# A nanobody against a PemK-like protein, mutant by mutant

The starting design is a nanobody that lies across a helix and a stretch of strand on a PemK-like protein from Rhodobacterales. All structures and binding changes described here come from computer prediction, not from experiment.

Target: MTDSDTPKIGQVWRYPYLWSHEADAGRIEGAKQRPTAVSLLTTNKEGEDVVMLVPLTTLDPAGNPFAVKVPETELRRAGLDPAVQAWVIANEYNFEAYKRTYYLEPGAHQGQFSSMFIKLVQGKMVEAIKSRKAKGVSRN

Starting nanobody, numbered sequentially rather than by an antibody scheme: DVQLQESGGGLVQAGGSLRLSCAASGSTDLLLMMGWWRQAPGKEREFVARIDVHDDTVLADSVKGRFTISIDSAENTLALQMNRLKPEDTAVYYCFAIAGRKYWGQGTQVTVSS

In CDR1, Leu30 and Leu32 cover the target's helical Gln122, Val126 and Ile129. In CDR2, Val53 rests on target Lys130, while His54 hydrogen-bonds to the backbone of target Ile129 and Lys130 and leans on Arg132. Arg50 bonds to the target backbone at Thr43.

CDR3 takes the strands: Ile98 sits on target Thr42, Gly100 pairs backbone to backbone with target Leu41, and Lys102 forms a salt bridge with target Asp49. Framework Trp37 and Phe47 meet target Gly47 and Lys45, respectively. This design is the first incumbent, the running best from which each mutant is made.

## Mutant 1

Leu30Lys + Leu31His + Leu32Pro + Arg101Lys is a far poorer predicted binder. No reliable pose emerges, so only the old contacts can guide us. Leu30 and Leu32 covered target Val126, and a charge and a backbone-constraining proline probably suit that hydrophobic patch badly.

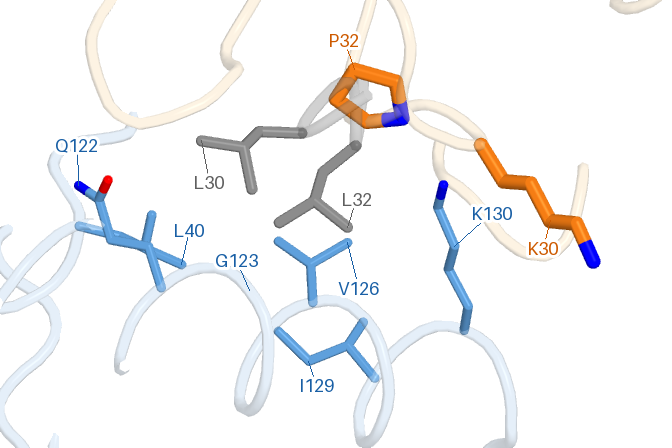
Leu30Lys and Leu32Pro overlaid on the earlier pose near target Gln122, Val126 and Ile129, with old side chains gray, new ones orange and target residues blue. Only one of the repeated predictions is pictured each time, with dashes for its possible hydrogen bonds; only those that persist from model to model count as bonds in the text.

## Mutant 2

With Val53Glu + Phe96Gln + Ile98Gln + Gly100Arg, the modelled interface deteriorates sharply. The nanobody cannot be placed with confidence. Glutamine removes hydrophobic cover from target Thr42, and arginine may not fit where Gly100 approached the target backbone at Leu41.

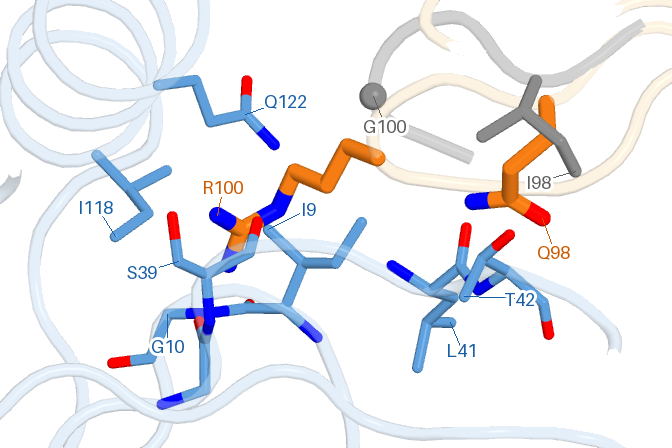
Gly100Arg and Ile98Gln overlaid on the earlier pose near target Leu41, Thr42 and Gln122.

## Mutant 3

His54Gln + Asp55Arg is a poorer predicted binder. Gln54 keeps the hydrogen bond to target Ile129 and loses that to Lys130, while its backbone bonds to target Arg132. Gly100 switches its bond from target Leu41 to Gln122. Position 55 has no lasting contact before or after, though added positive charge may be unwelcome near this basic patch.

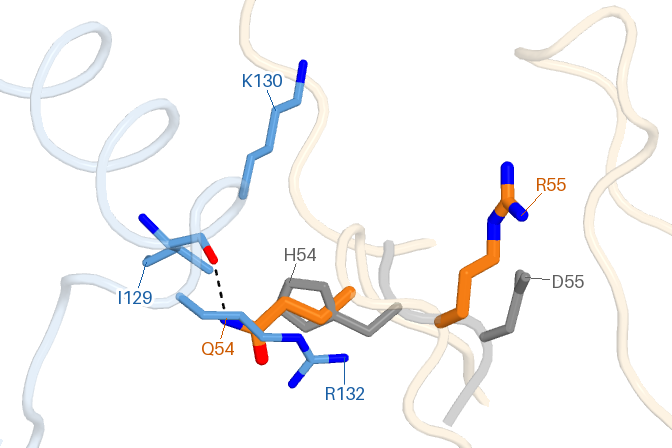
His54Gln and Asp55Arg near target Ile129, Lys130 and Arg132.

## Mutant 4

His54Gln + Ile98Leu is a far better predicted binder and becomes the incumbent. Gln54 bonds to the backbone of target Ile129 and lies against Arg132. Leu98 still covers target Thr42, and Lys102 now settles against target Leu41 and Thr42. Gly100 again switches to target Gln122, and Arg50 loses its bond to target Thr43.

Mutant 3 shared both Gln54 and the Gly100 switch, which points toward Leu98 without isolating it. Leucine branches farther from the backbone than isoleucine and may seat CDR3 more snugly.

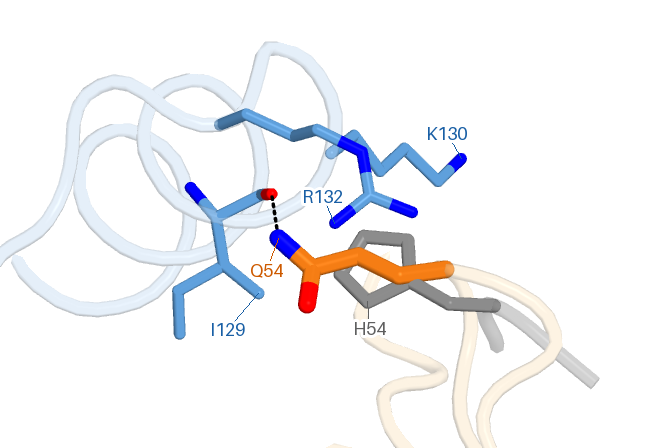
His54Gln beside target Ile129, Lys130 and Arg132.

## Mutant 5

Leu31Val + Gln54Leu makes the modelled interface deteriorate severely, leaving no dependable pose. Leucine cannot make Gln54's side-chain bond to target Ile129. Leu31 only grazed the target helix but may help shape CDR1, so the blame cannot be assigned.

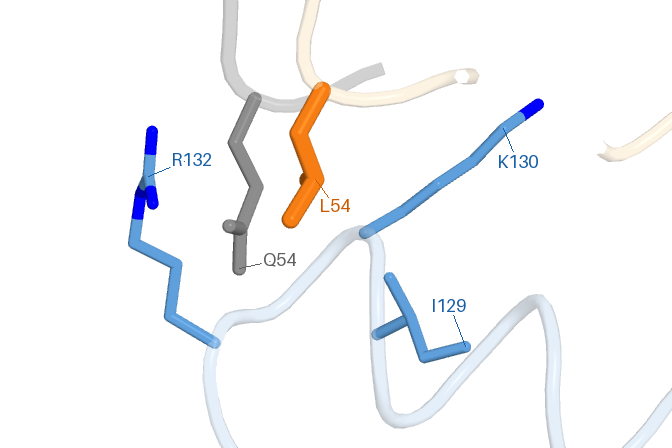
Gln54Leu beside target Ile129, Lys130 and Arg132.

## Mutant 6

Asp29Glu + Gly100Leu yields a much poorer predicted binder. Its placement is uncertain. Asp29 merely brushed target Val126, making Gly100 the likelier culprit: its backbone bonded to target Gln122, and a side chain could obstruct so close an approach.

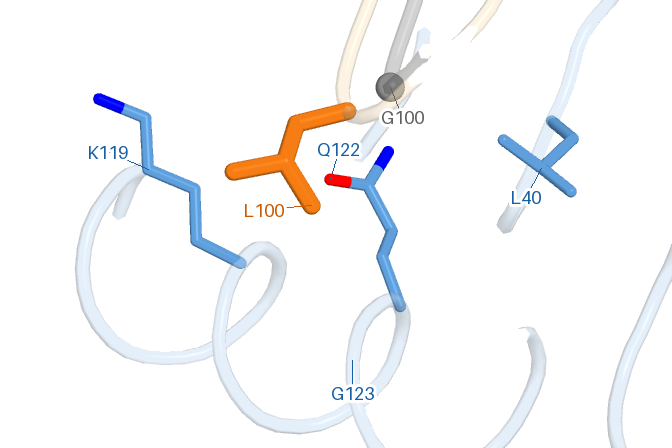
Gly100Leu near target Leu40, Lys119 and Gln122.

## Mutant 7

For Leu30Asp + Val58Ala + Gly100Ala + Lys102Thr, the modelled interface deteriorates greatly. No convincing complex forms. Lys102 lay along target Leu41 and Thr42, hydrogen-bonded to Thr43 and paired with Asp49; threonine has neither its reach nor its charge. Losing Leu30's packing on target Gln122 may compound the damage.

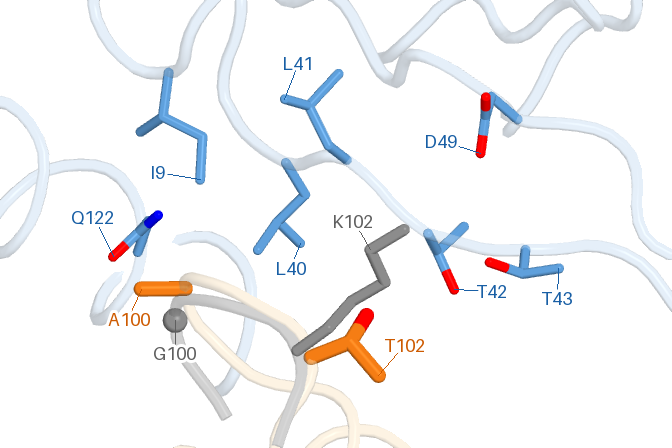
Lys102Thr and Gly100Ala overlaid on the earlier pose near target Thr42, Asp49 and Gln122.

## Mutant 8

Leu30Glu + Gln54Trp + Leu98Asn + Gly100Ile is a far poorer predicted binder, with no trustworthy pose. Polar groups replace the leucines on target Gln122 and Thr42, while bulk arrives at the residues that bonded to target Ile129 and Gln122. Any of these could be enough.

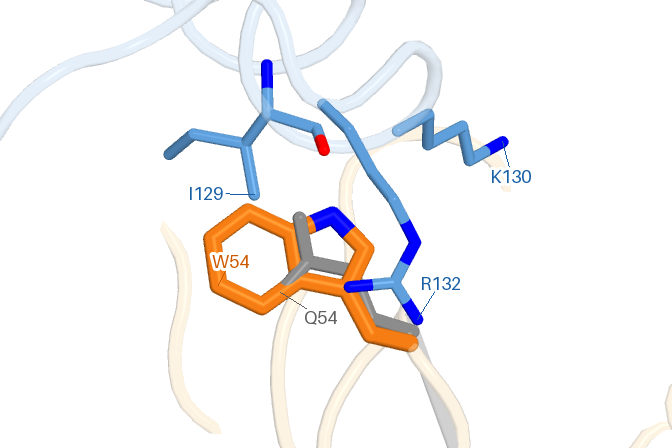
Gln54Trp overlaid on the earlier pose near target Ile129, Lys130 and Arg132.

## Mutant 9

With Asp29Ala + Val53Tyr + Gln54Tyr + Leu98Ile, the modelled interface deteriorates drastically. The pose is unresolved. Adjacent tyrosines may crowd target Lys130 and Arg132, where smaller residues sat, and the return to isoleucine may undo the CDR3 fit of mutant 4.

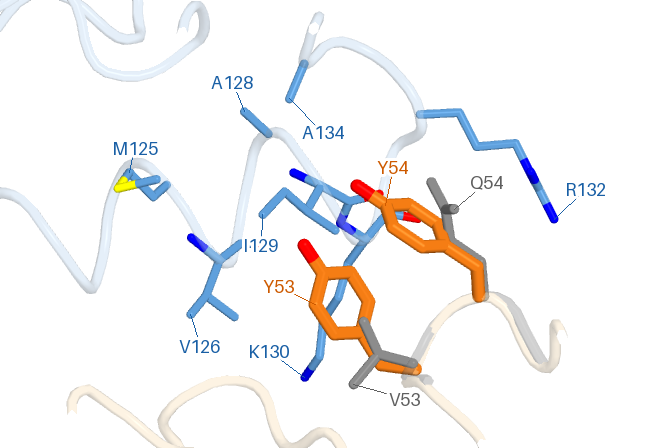
Gln54Tyr and Val53Tyr overlaid on the earlier pose near target Ile129, Lys130 and Arg132.

## Mutant 10

Leu31Phe + Val58Met + Phe96Leu + Lys102Leu is a much poorer predicted binder and finds no settled position. Leu31, Val58 and Phe96 were marginal contacts. The clearest loss is at 102, where leucine can imitate lysine's hydrocarbon stem but cannot pair with target Asp49.

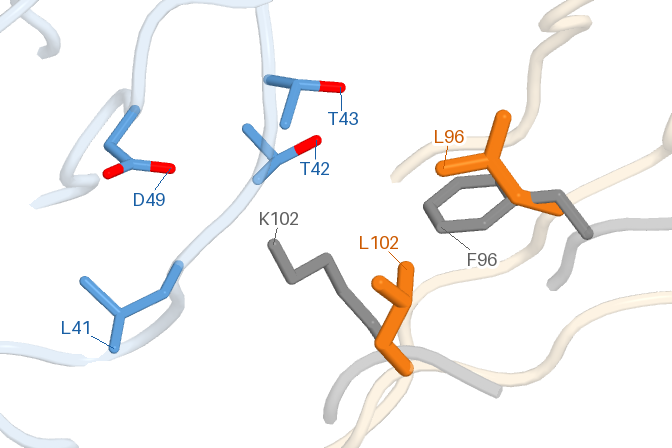
Lys102Leu and Phe96Leu near target Leu41, Thr42 and Asp49.

## Mutant 11

Under Val53Gln + Lys102His, the modelled interface deteriorates steeply. Again no pose is credible. Histidine, shorter than lysine and mostly neutral, is a doubtful partner for target Asp49, and glutamine may pack less well than valine on the stem of target Lys130.

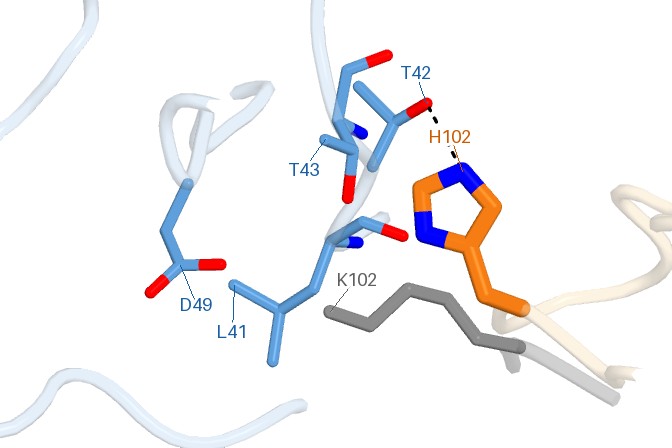
Lys102His near target Thr42, Thr43 and Asp49.

## Mutant 12

Leu31Met + Leu32Met + Leu98Pro + Gly100Asp is a far poorer predicted binder, lacking a reliable pose. The methionines preserve CDR1's hydrophobic character, so suspicion falls on CDR3. Proline could distort its backbone over target Thr42, and aspartate adds bulk and charge beside target Gln122.

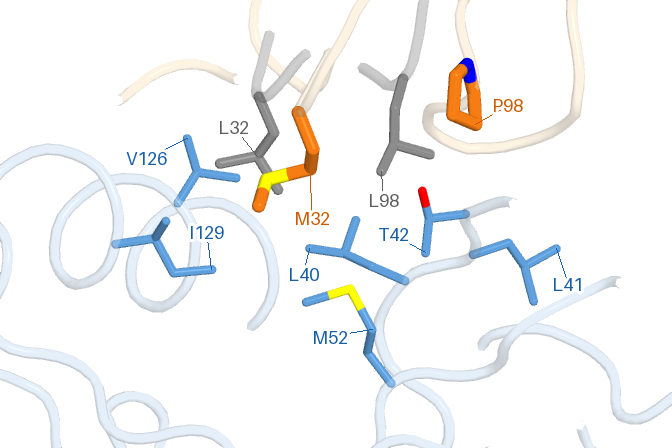
Leu32Met and Leu98Pro near target Thr42, Val126 and Ile129.

## Mutant 13

Leu31Val + Leu32Phe + Arg50Tyr + Gly100Lys makes the modelled interface deteriorate heavily. The binding mode is undetermined. Phenylalanine may be too large for Leu32's seat on target Val126 and Ile129, and Gly100 once more acquires a side chain. Arg50 had only slight contact with target Lys45.

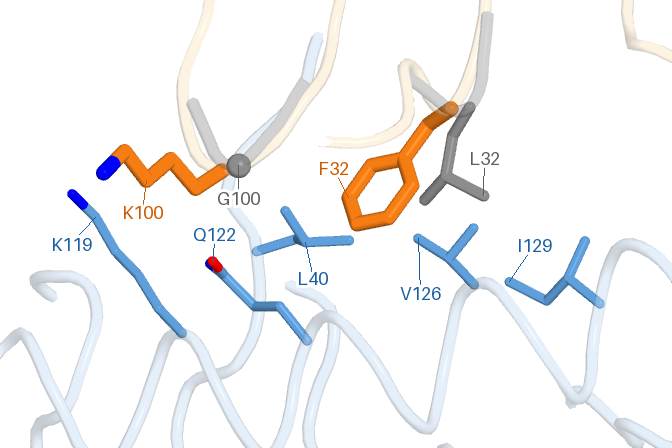
Leu32Phe and Gly100Lys overlaid on the earlier pose near target Gln122, Val126 and Ile129.

## Mutant 14

Leu32Ile + Leu98Gly gives a much poorer predicted binder, which cannot be confidently docked. Glycine removes the whole side chain that covered target Thr42 and probably loosens CDR3. Isoleucine's different branching could also spoil the fit against target Val126 and Ile129.

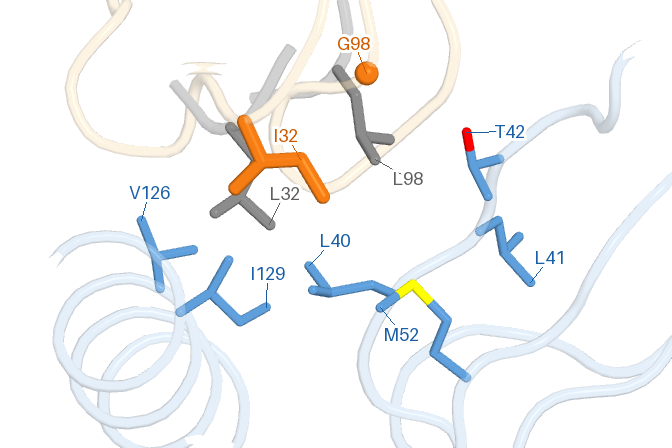
Leu32Ile and Leu98Gly near target Thr42, Val126 and Ile129.

## Mutant 15

With Leu30Val + Asp56Ile, the modelled interface deteriorates badly, and no firm pose remains. Valine may fall short of target Gln122, and isoleucine removes a negative charge near target Arg132. Asp56 hardly reached that residue, however, and the contacts do not fully explain so large a drop.

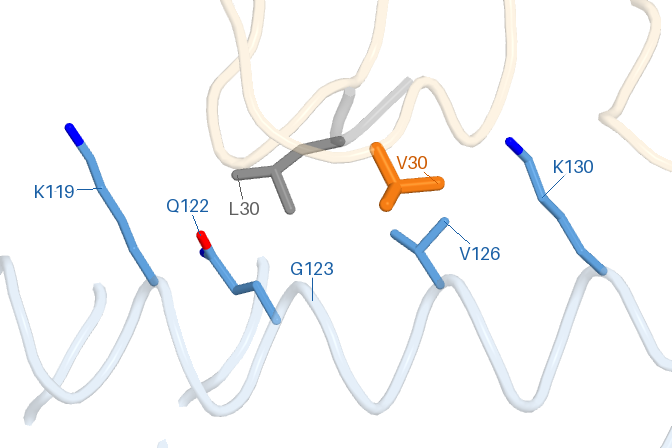
Leu30Val overlaid on the earlier pose near target Gln122 and Val126.

## Mutant 16

Asp29Val + Asp56Glu + Phe96Ser + Leu98Asn is a far poorer predicted binder, with no clear placement. Leu98 covered target Thr42 and Phe96 grazed it, so making both polar plausibly dismantles a small hydrophobic cluster. Any effect of the other mutations is hidden.

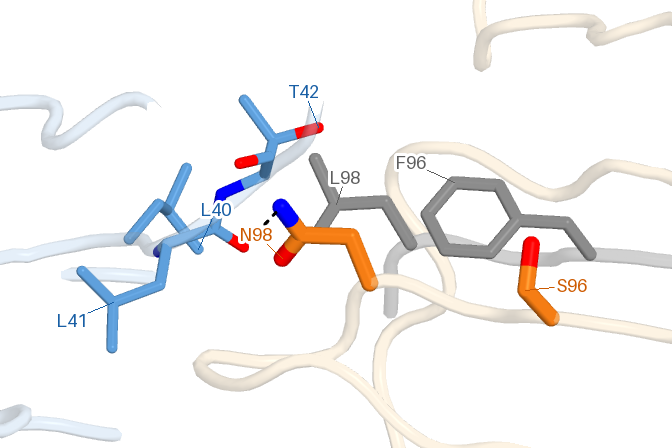
Leu98Asn and Phe96Ser near target Leu40, Leu41 and Thr42.

## Mutant 17

With Asp29Ser + Gln54Leu + Asp56Glu + Arg101Asn, the modelled interface improves, and this mutant becomes the incumbent. Glu56, a methylene longer than aspartate, forms a salt bridge with target Arg132. Leu54 gives up the bond to target Ile129 and packs against Lys130 and Arg132, whose long stems offer hydrophobic surface. Ser29 and Asn101 remain peripheral.

The new bridge and packing are plausible sources of the gain, though neither is isolated. Leu54 is evidently acceptable here, which casts suspicion on Leu31Val in mutant 5.

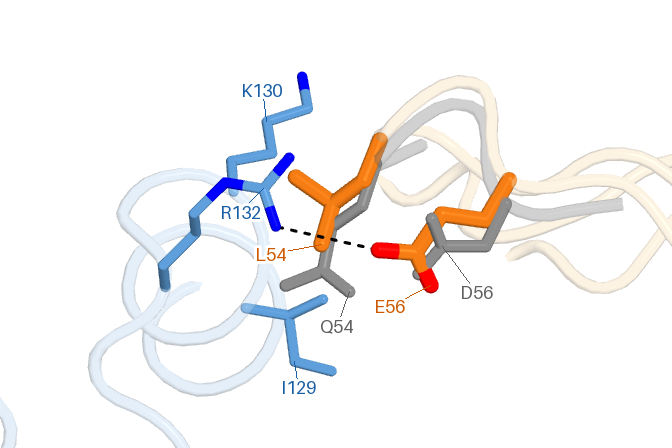
Gln54Leu and Asp56Glu beside target Ile129, Lys130 and Arg132.

## Mutant 18

Ser29Asp + Leu54Arg + Leu98Val + Asn101Gly is a much poorer predicted binder. Arg54 packs against target Ile129, Lys130 and Arg132 but brings its positive charge close to Arg132, probably a repulsive pairing. Val98 still touches target Thr42, yet Gly100 reverts from target Gln122 to Leu41. Leu32 also loses target Val126 and Trp37 loses target Asn44, suggesting that the nanobody has shifted.

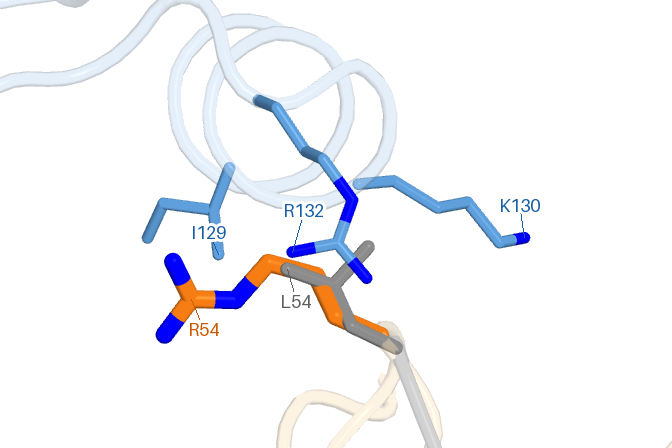
Leu54Arg beside target Ile129, Lys130 and Arg132.

## The final design

Mutant 17 is the best overall, a far better predicted binder than the start, with a confidently modelled interface. It carries Asp29Ser + His54Leu + Asp56Glu + Ile98Leu + Arg101Asn.

Final sequence: DVQLQESGGGLVQAGGSLRLSCAASGSTSLLLMMGWWRQAPGKEREFVARIDVLDETVLADSVKGRFTISIDSAENTLALQMNRLKPEDTAVYYCFALAGNKYWGQGTQVTVSS

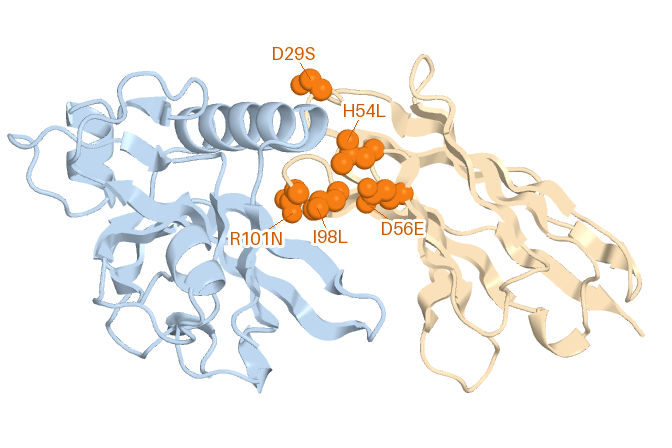
The final complex, with the target pale blue, the nanobody pale orange and side chains that differ from the start as orange spheres.

## What this target wants

Because mutations always came in groups, these preferences are inferences. On the target helix, the predictions favor medium-sized aliphatic residues: Leu30 against Gln122, Leu32 against Val126 and Ile129, and Val53 against Lys130. Around target Arg132, they favor Leu54 for packing and Glu56 for charge pairing.

On the strands, they favor Leu98 over target Thr42 and Lys102 stretching past target Leu41 to Asp49, with Gly100 free to bond to target Gln122. Framework Trp37 and Phe47 supply aromatic cover around target Lys45.

The predictions argue against any side chain at 100, polar or shortened residues at 30 and 98, loss of the lysine at 102, and large aromatics or positive charge facing target Lys130 and Arg132.